Researcher: The target is a Cognatishimia protein containing a lysozyme inhibitor LprI-like N-terminal domain. The site spans several helices, and the binder is an antibody Fv.

The target sequence is: MRILTFLLALLAAPVVADDLDCSNAMTQQAMNQCAHASYELADEELNRAYKLAVAQAREMDEYLQDGEEPAVTLLRDAQRAWIAFRDKACEVDSLVVRGGSMQPLIYAGCLEQQTRARTESLLAFAKGML

The starting design is: VH: EVQLVQSGAELKKPGESLKISCKASGYDLIFLYIVWVRQMPGEGLEWMGSIFPFSPVTRYSLSFEGRVTFSVDKSTTTAYLQWSSLKVSDSAIYYCARRRNRFTVESRFDPWGQGTLVTVSS VL: DIVMTQSPSSLSASVGDRVTITCRASQSIDDSLNWYQQKPGKAPKVLIYAADELYSGIPSRFSGSGSGSHFTLTISSLQPEDFATYYCQESSLGGTATFGQGTKVEIK

Modeller: Numbering is sequential along each chain. Binder residues carry VH or VL, and unprefixed residues are the target's. The structures and binding changes are all computational predictions, unconfirmed by measurement. Each candidate is compared with the template, the best design so far.

Researcher: Would VH F31->Y + VH S55->H + VL D30->I strengthen the binder's grip?

Modeller: No, the predicted grip is far weaker. In the template, VH F31 rests against E91 and Y107, VH S55 skims N32, H36 and P104, and VL D30 forms a salt bridge with K51. Isoleucine cannot keep that charge pair, and histidine may crowd its neighbours, but without a reliable pose neither can be singled out.

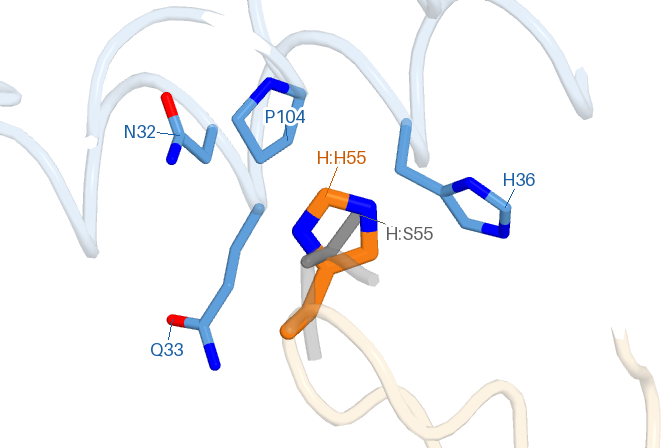
VH S55->H is shown near N32, Q33, H36 and P104, with the old side chain gray, the new one orange and target residues blue. Throughout, dashed lines are the polar contacts of just the one model drawn; the text goes by what most predictions agree on, which may be fewer bonds.

Researcher: Say what VH V57->F does to the interaction.

Modeller: It greatly tightens the predicted interaction and becomes the template. In CDR-H2, valine reaches Q33 and H36, while phenylalanine also covers V16, A37 and E40. The broad ring probably buries helix surface that valine leaves open. Elsewhere, VL E53 gains a salt bridge to R80 as VL Y49 loses its hydrogen bond there.

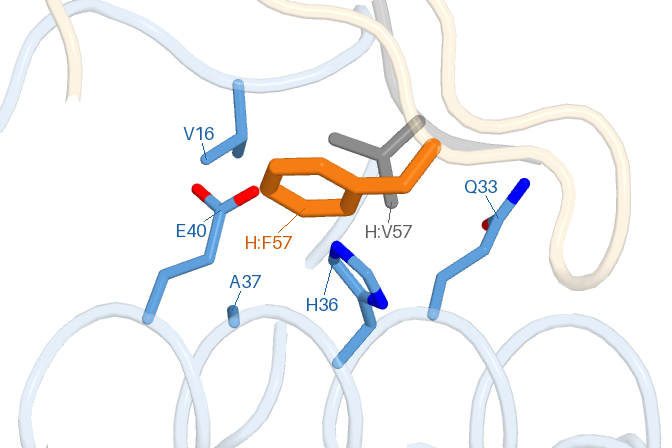
VH V57->F is shown with V16, Q33, H36, A37 and E40.

Researcher: Does the VH F31->W variant enhance binding?

Modeller: No, predicted binding is essentially unaltered, so the template stays. Both rings lie against E91 and Y107, suggesting that this CDR-H1 position has room for tryptophan but offers it nothing extra.

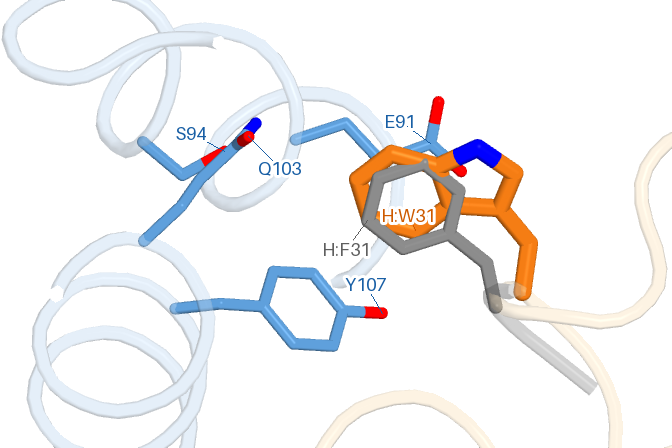
VH F31->W is shown with E91, S94, Q103 and Y107.

Researcher: Would VH R102->V + VH E106->Q strengthen the grip?

Modeller: No, it weakens the modelled grip sharply and is dropped. In CDR-H3, VH R102 forms salt bridges with E40 and E44, and VH E106 with R80. The candidate has no dependable pose. Removing both complementary charges is a plausible cause, though their separate costs are unknown.

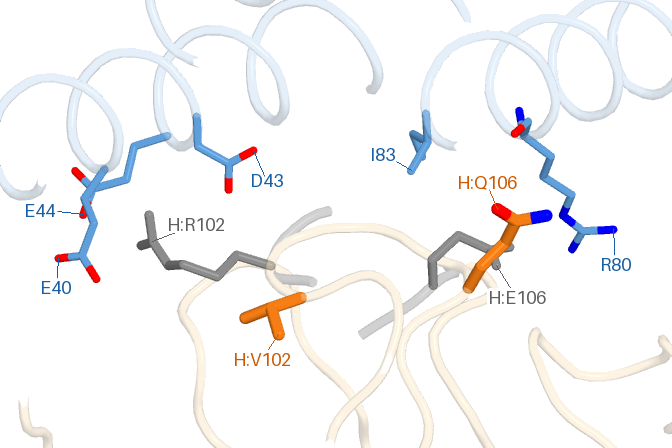
VH R102->V + VH E106->Q is shown with E40, D43, E44, R80 and I83.

Researcher: Say what VL S28->T does to the interaction.

Modeller: Nothing notable; the predicted interaction holds and the template stays. This CDR-L1 serine only grazes K51, and threonine makes no lasting contact. At the rim of the interface, an added methyl group seems to matter little.

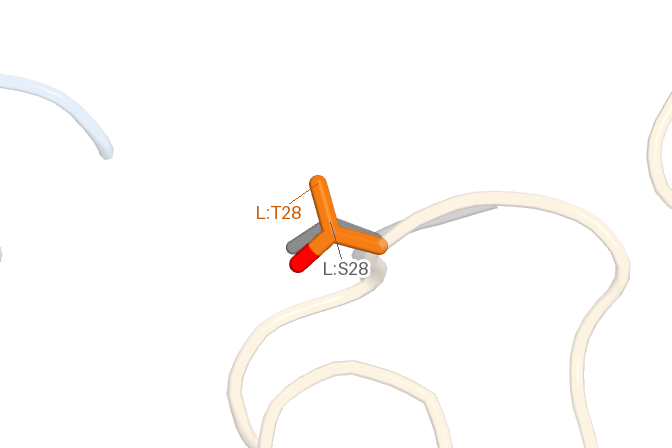
VL S28->T is shown with no target residue close enough to draw.

Researcher: Does the VH V105->A variant enhance binding?

Modeller: No, it reduces predicted binding and is set aside. Valine lightly touches Y50 and R80, whereas alanine only brushes N47. VH R102 also loses its bridge to E44, VH T104 its backbone hydrogen bond to N47, and VH F57 its contact with Q33. Bulk here may help seat CDR-H3.

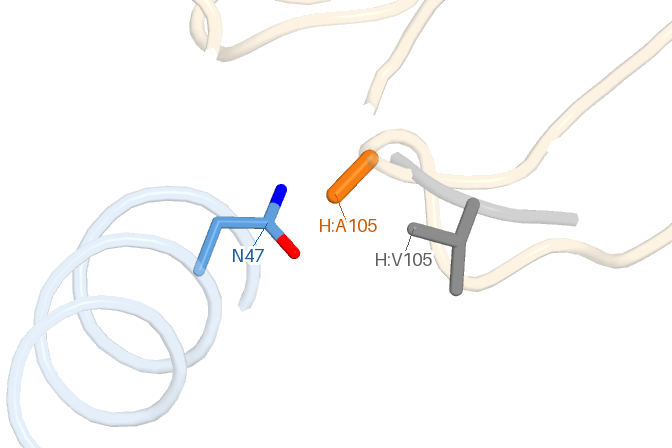
VH V105->A is shown near N47, with the old binder laid onto the new pose.

Researcher: Would VH S55->H + VH F57->W + VL D30->W strengthen the grip?

Modeller: No, the computed grip is much weaker, and the template stays. No trustworthy pose emerges. Two side chains grow in CDR-H2, where VH F57 already lies along the helix, and VL D30 gives up the charge that now pairs with R58. Crowding or the lost bridge could be responsible.

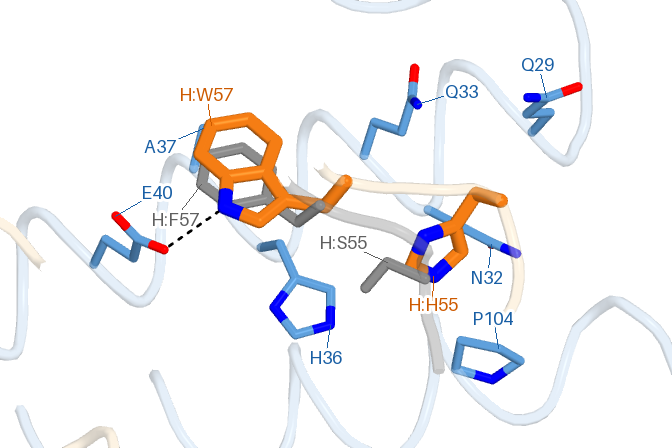
VH F57->W + VH S55->H is shown with Q29, N32, Q33, H36, A37, E40 and P104.

Researcher: Say what VH F103->Y does to the interaction.

Modeller: It loosens the predicted interaction and is not kept. Phenylalanine nestles among L46, N47, Y50, Q79 and I83, but tyrosine merely skirts D43 and N47, and VH T104 loses its backbone hydrogen bond to N47. A hydroxyl at the ring's tip probably fits poorly in that partly nonpolar recess.

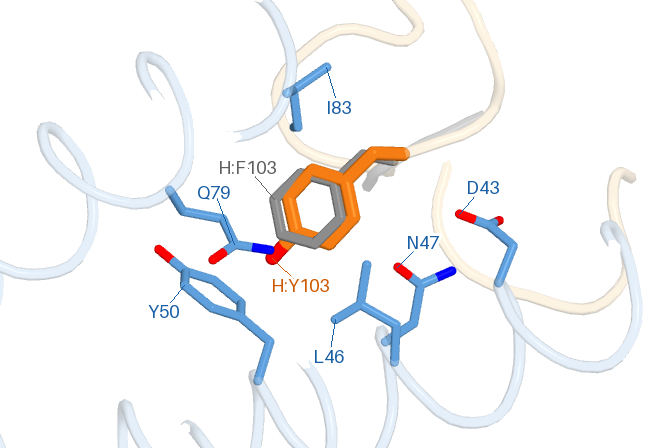
VH F103->Y is shown with D43, L46, N47, Y50, Q79 and I83.

Researcher: Does the VH Y33->W + VH F54->R variant enhance binding?

Modeller: No, predicted binding falls steeply, and the template stands. VH Y33 hydrogen-bonds to H36 and E40, and VH F54 lies against Q103, P104 and Y107. Tryptophan lacks the hydroxyl, and arginine puts a charge where a nonpolar ring sits. Either could hurt, but the pose is too uncertain to tell.

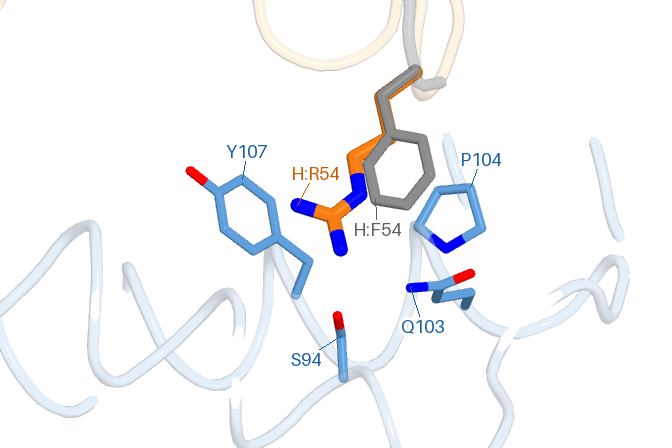
VH F54->R is shown with S94, Q103, P104 and Y107, the variant laid onto the earlier design's pose.

Researcher: Would VH S55->R + VH T104->S strengthen the grip?

Modeller: No, the expected grip is far weaker, so it is discarded. The pose is again unresolved. Serine could in principle keep the backbone hydrogen bond from VH T104 to N47, whereas arginine needs much more room than VH S55 near N32, H36 and P104. That makes arginine the likelier problem, though it is not isolated.

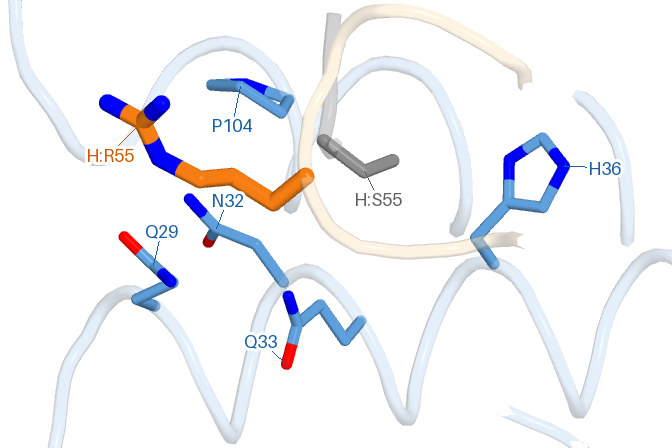
VH S55->R is shown with Q29, N32, Q33, H36 and P104, the variant laid onto the earlier design's pose.

Researcher: Say what VH F103->T + VH V105->I + VL E53->T does to the interaction.

Modeller: It tightens the predicted interaction, and all three mutations enter the template. VH T103 gives up most of the ring's packing but keeps I83 and hydrogen-bonds to D43 and R86. VH I105 fits against Y50, Q79, R80 and I83, apparently taking over part of the vacated surface. In CDR-L2, VL T53 trades salt bridges with R76 and R80 for a hydrogen bond to R80. VH N101 also regains a hydrogen bond to D87. The credit belongs to the combination.

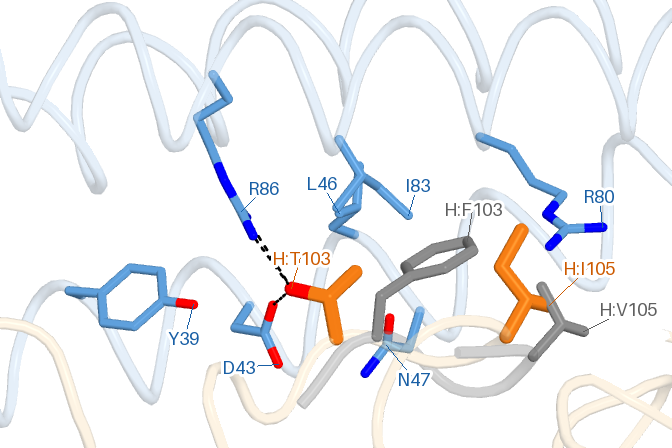
VH F103->T + VH V105->I is shown with Y39, D43, L46, N47, R80, I83 and R86.

Researcher: Does the VH F52->R + VH P56->V variant enhance binding?

Modeller: No, it reduces modelled binding and goes no further. VH F52 touches both H36 and Y107, while arginine keeps only H36. Valine preserves the backbone hydrogen bond from VH P56 to Q33 but loses Q29. Thinner packing, and perhaps a more flexible CDR-H2 without proline, may explain the decline.

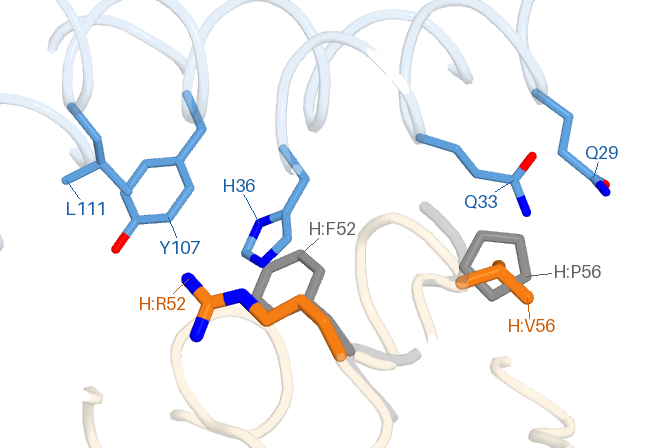
VH F52->R + VH P56->V is shown with Q29, Q33, H36, Y107 and L111.

Researcher: Would VH Y33->T + VH S55->P + VL D52->Y strengthen the grip?

Modeller: No, it weakens the predicted grip, leaving the template unchanged. Threonine seems too short to keep the hydrogen bonds from VH Y33 to H36 and E40. VL Y52 replaces a salt bridge to R76 with a hydrogen bond and packing. Proline adds N32 and P104 to the contact VH S55 has with Q33, but the losses appear to outweigh such gains.

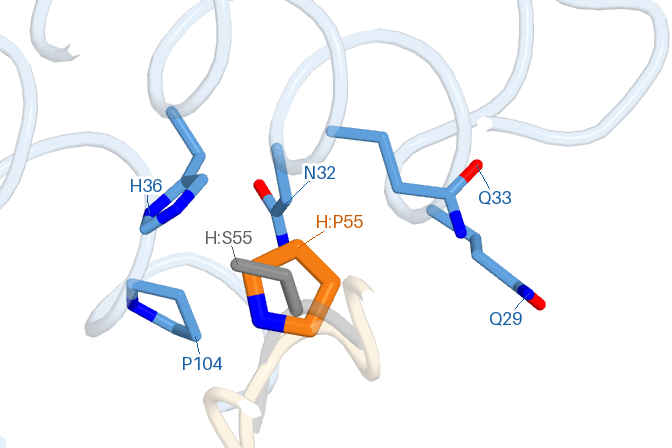
VH S55->P is shown with Q29, N32, Q33, H36 and P104.

Researcher: Say what VH L32->Y + VH T104->S does to the interaction.

Modeller: It tightens the computed interaction and becomes the template. VH S104 keeps threonine's packing and backbone hydrogen bond with N47 and adds a side-chain hydrogen bond, while VH R102 now leans on D43. Neither VH L32 nor VH Y32 holds a steady target contact, so contacts cannot explain any share it has. The result adds to the suspicion that VH S55->R causes the earlier drop, although the template differs.

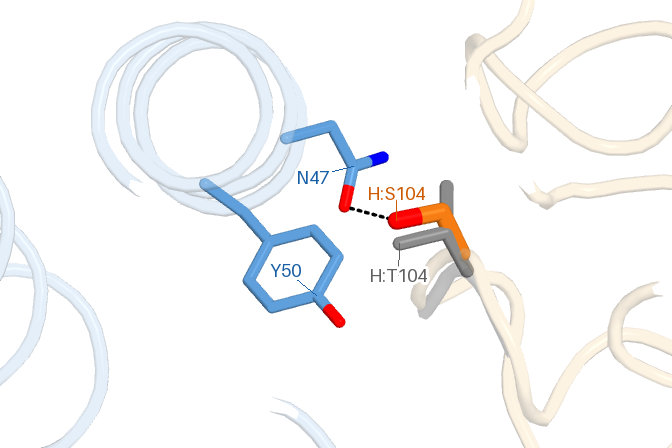
VH T104->S is shown with N47 and Y50.

Researcher: Which design is best overall?

Modeller: The one carrying VH L32->Y + VH V57->F + VH F103->T + VH T104->S + VH V105->I + VL E53->T. It is predicted to bind far better than the start, with a confidently modelled interface.

Its sequence is: VH: EVQLVQSGAELKKPGESLKISCKASGYDLIFYYIVWVRQMPGEGLEWMGSIFPFSPFTRYSLSFEGRVTFSVDKSTTTAYLQWSSLKVSDSAIYYCARRRNRTSIESRFDPWGQGTLVTVSS VL: DIVMTQSPSSLSASVGDRVTITCRASQSIDDSLNWYQQKPGKAPKVLIYAADTLYSGIPSRFSGSGSGSHFTLTISSLQPEDFATYYCQESSLGGTATFGQGTKVEIK

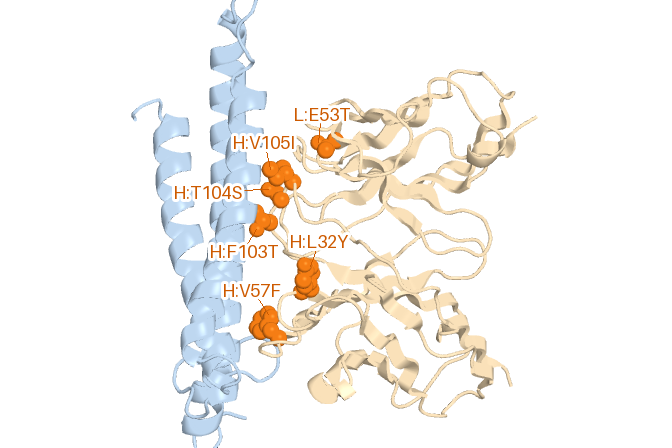
The whole final complex is shown with the target pale blue, the binder pale orange and side chains that differ from the start as orange spheres.

Researcher: What does this target want from a binder?

Modeller: The predictions favor aromatic cover from Q33 to E40 and around Y107. Phenylalanine at VH 57 is the clearest single gain, alongside rings at VH 31, VH 52 and VH 54, and VH Y33 bonding to H36 and E40. In CDR-H3, they favor small hydroxyl side chains at VH 103 and VH 104, facing D43, R86 and N47, combined with isoleucine at VH 105 against Y50, Q79 and I83.

They also favor matched charges: VH R102 against E40, D43 and E44, VH E106 against R80, and VL D30 and VL D52 against R58 and R76. They disfavor alanine at VH 105 and tyrosine at VH 103. Large residues at VH 55, replacing VH Y33, swapping CDR-H2 rings for arginine and removing those matched charges also look best avoided, though that evidence comes only from combined mutations.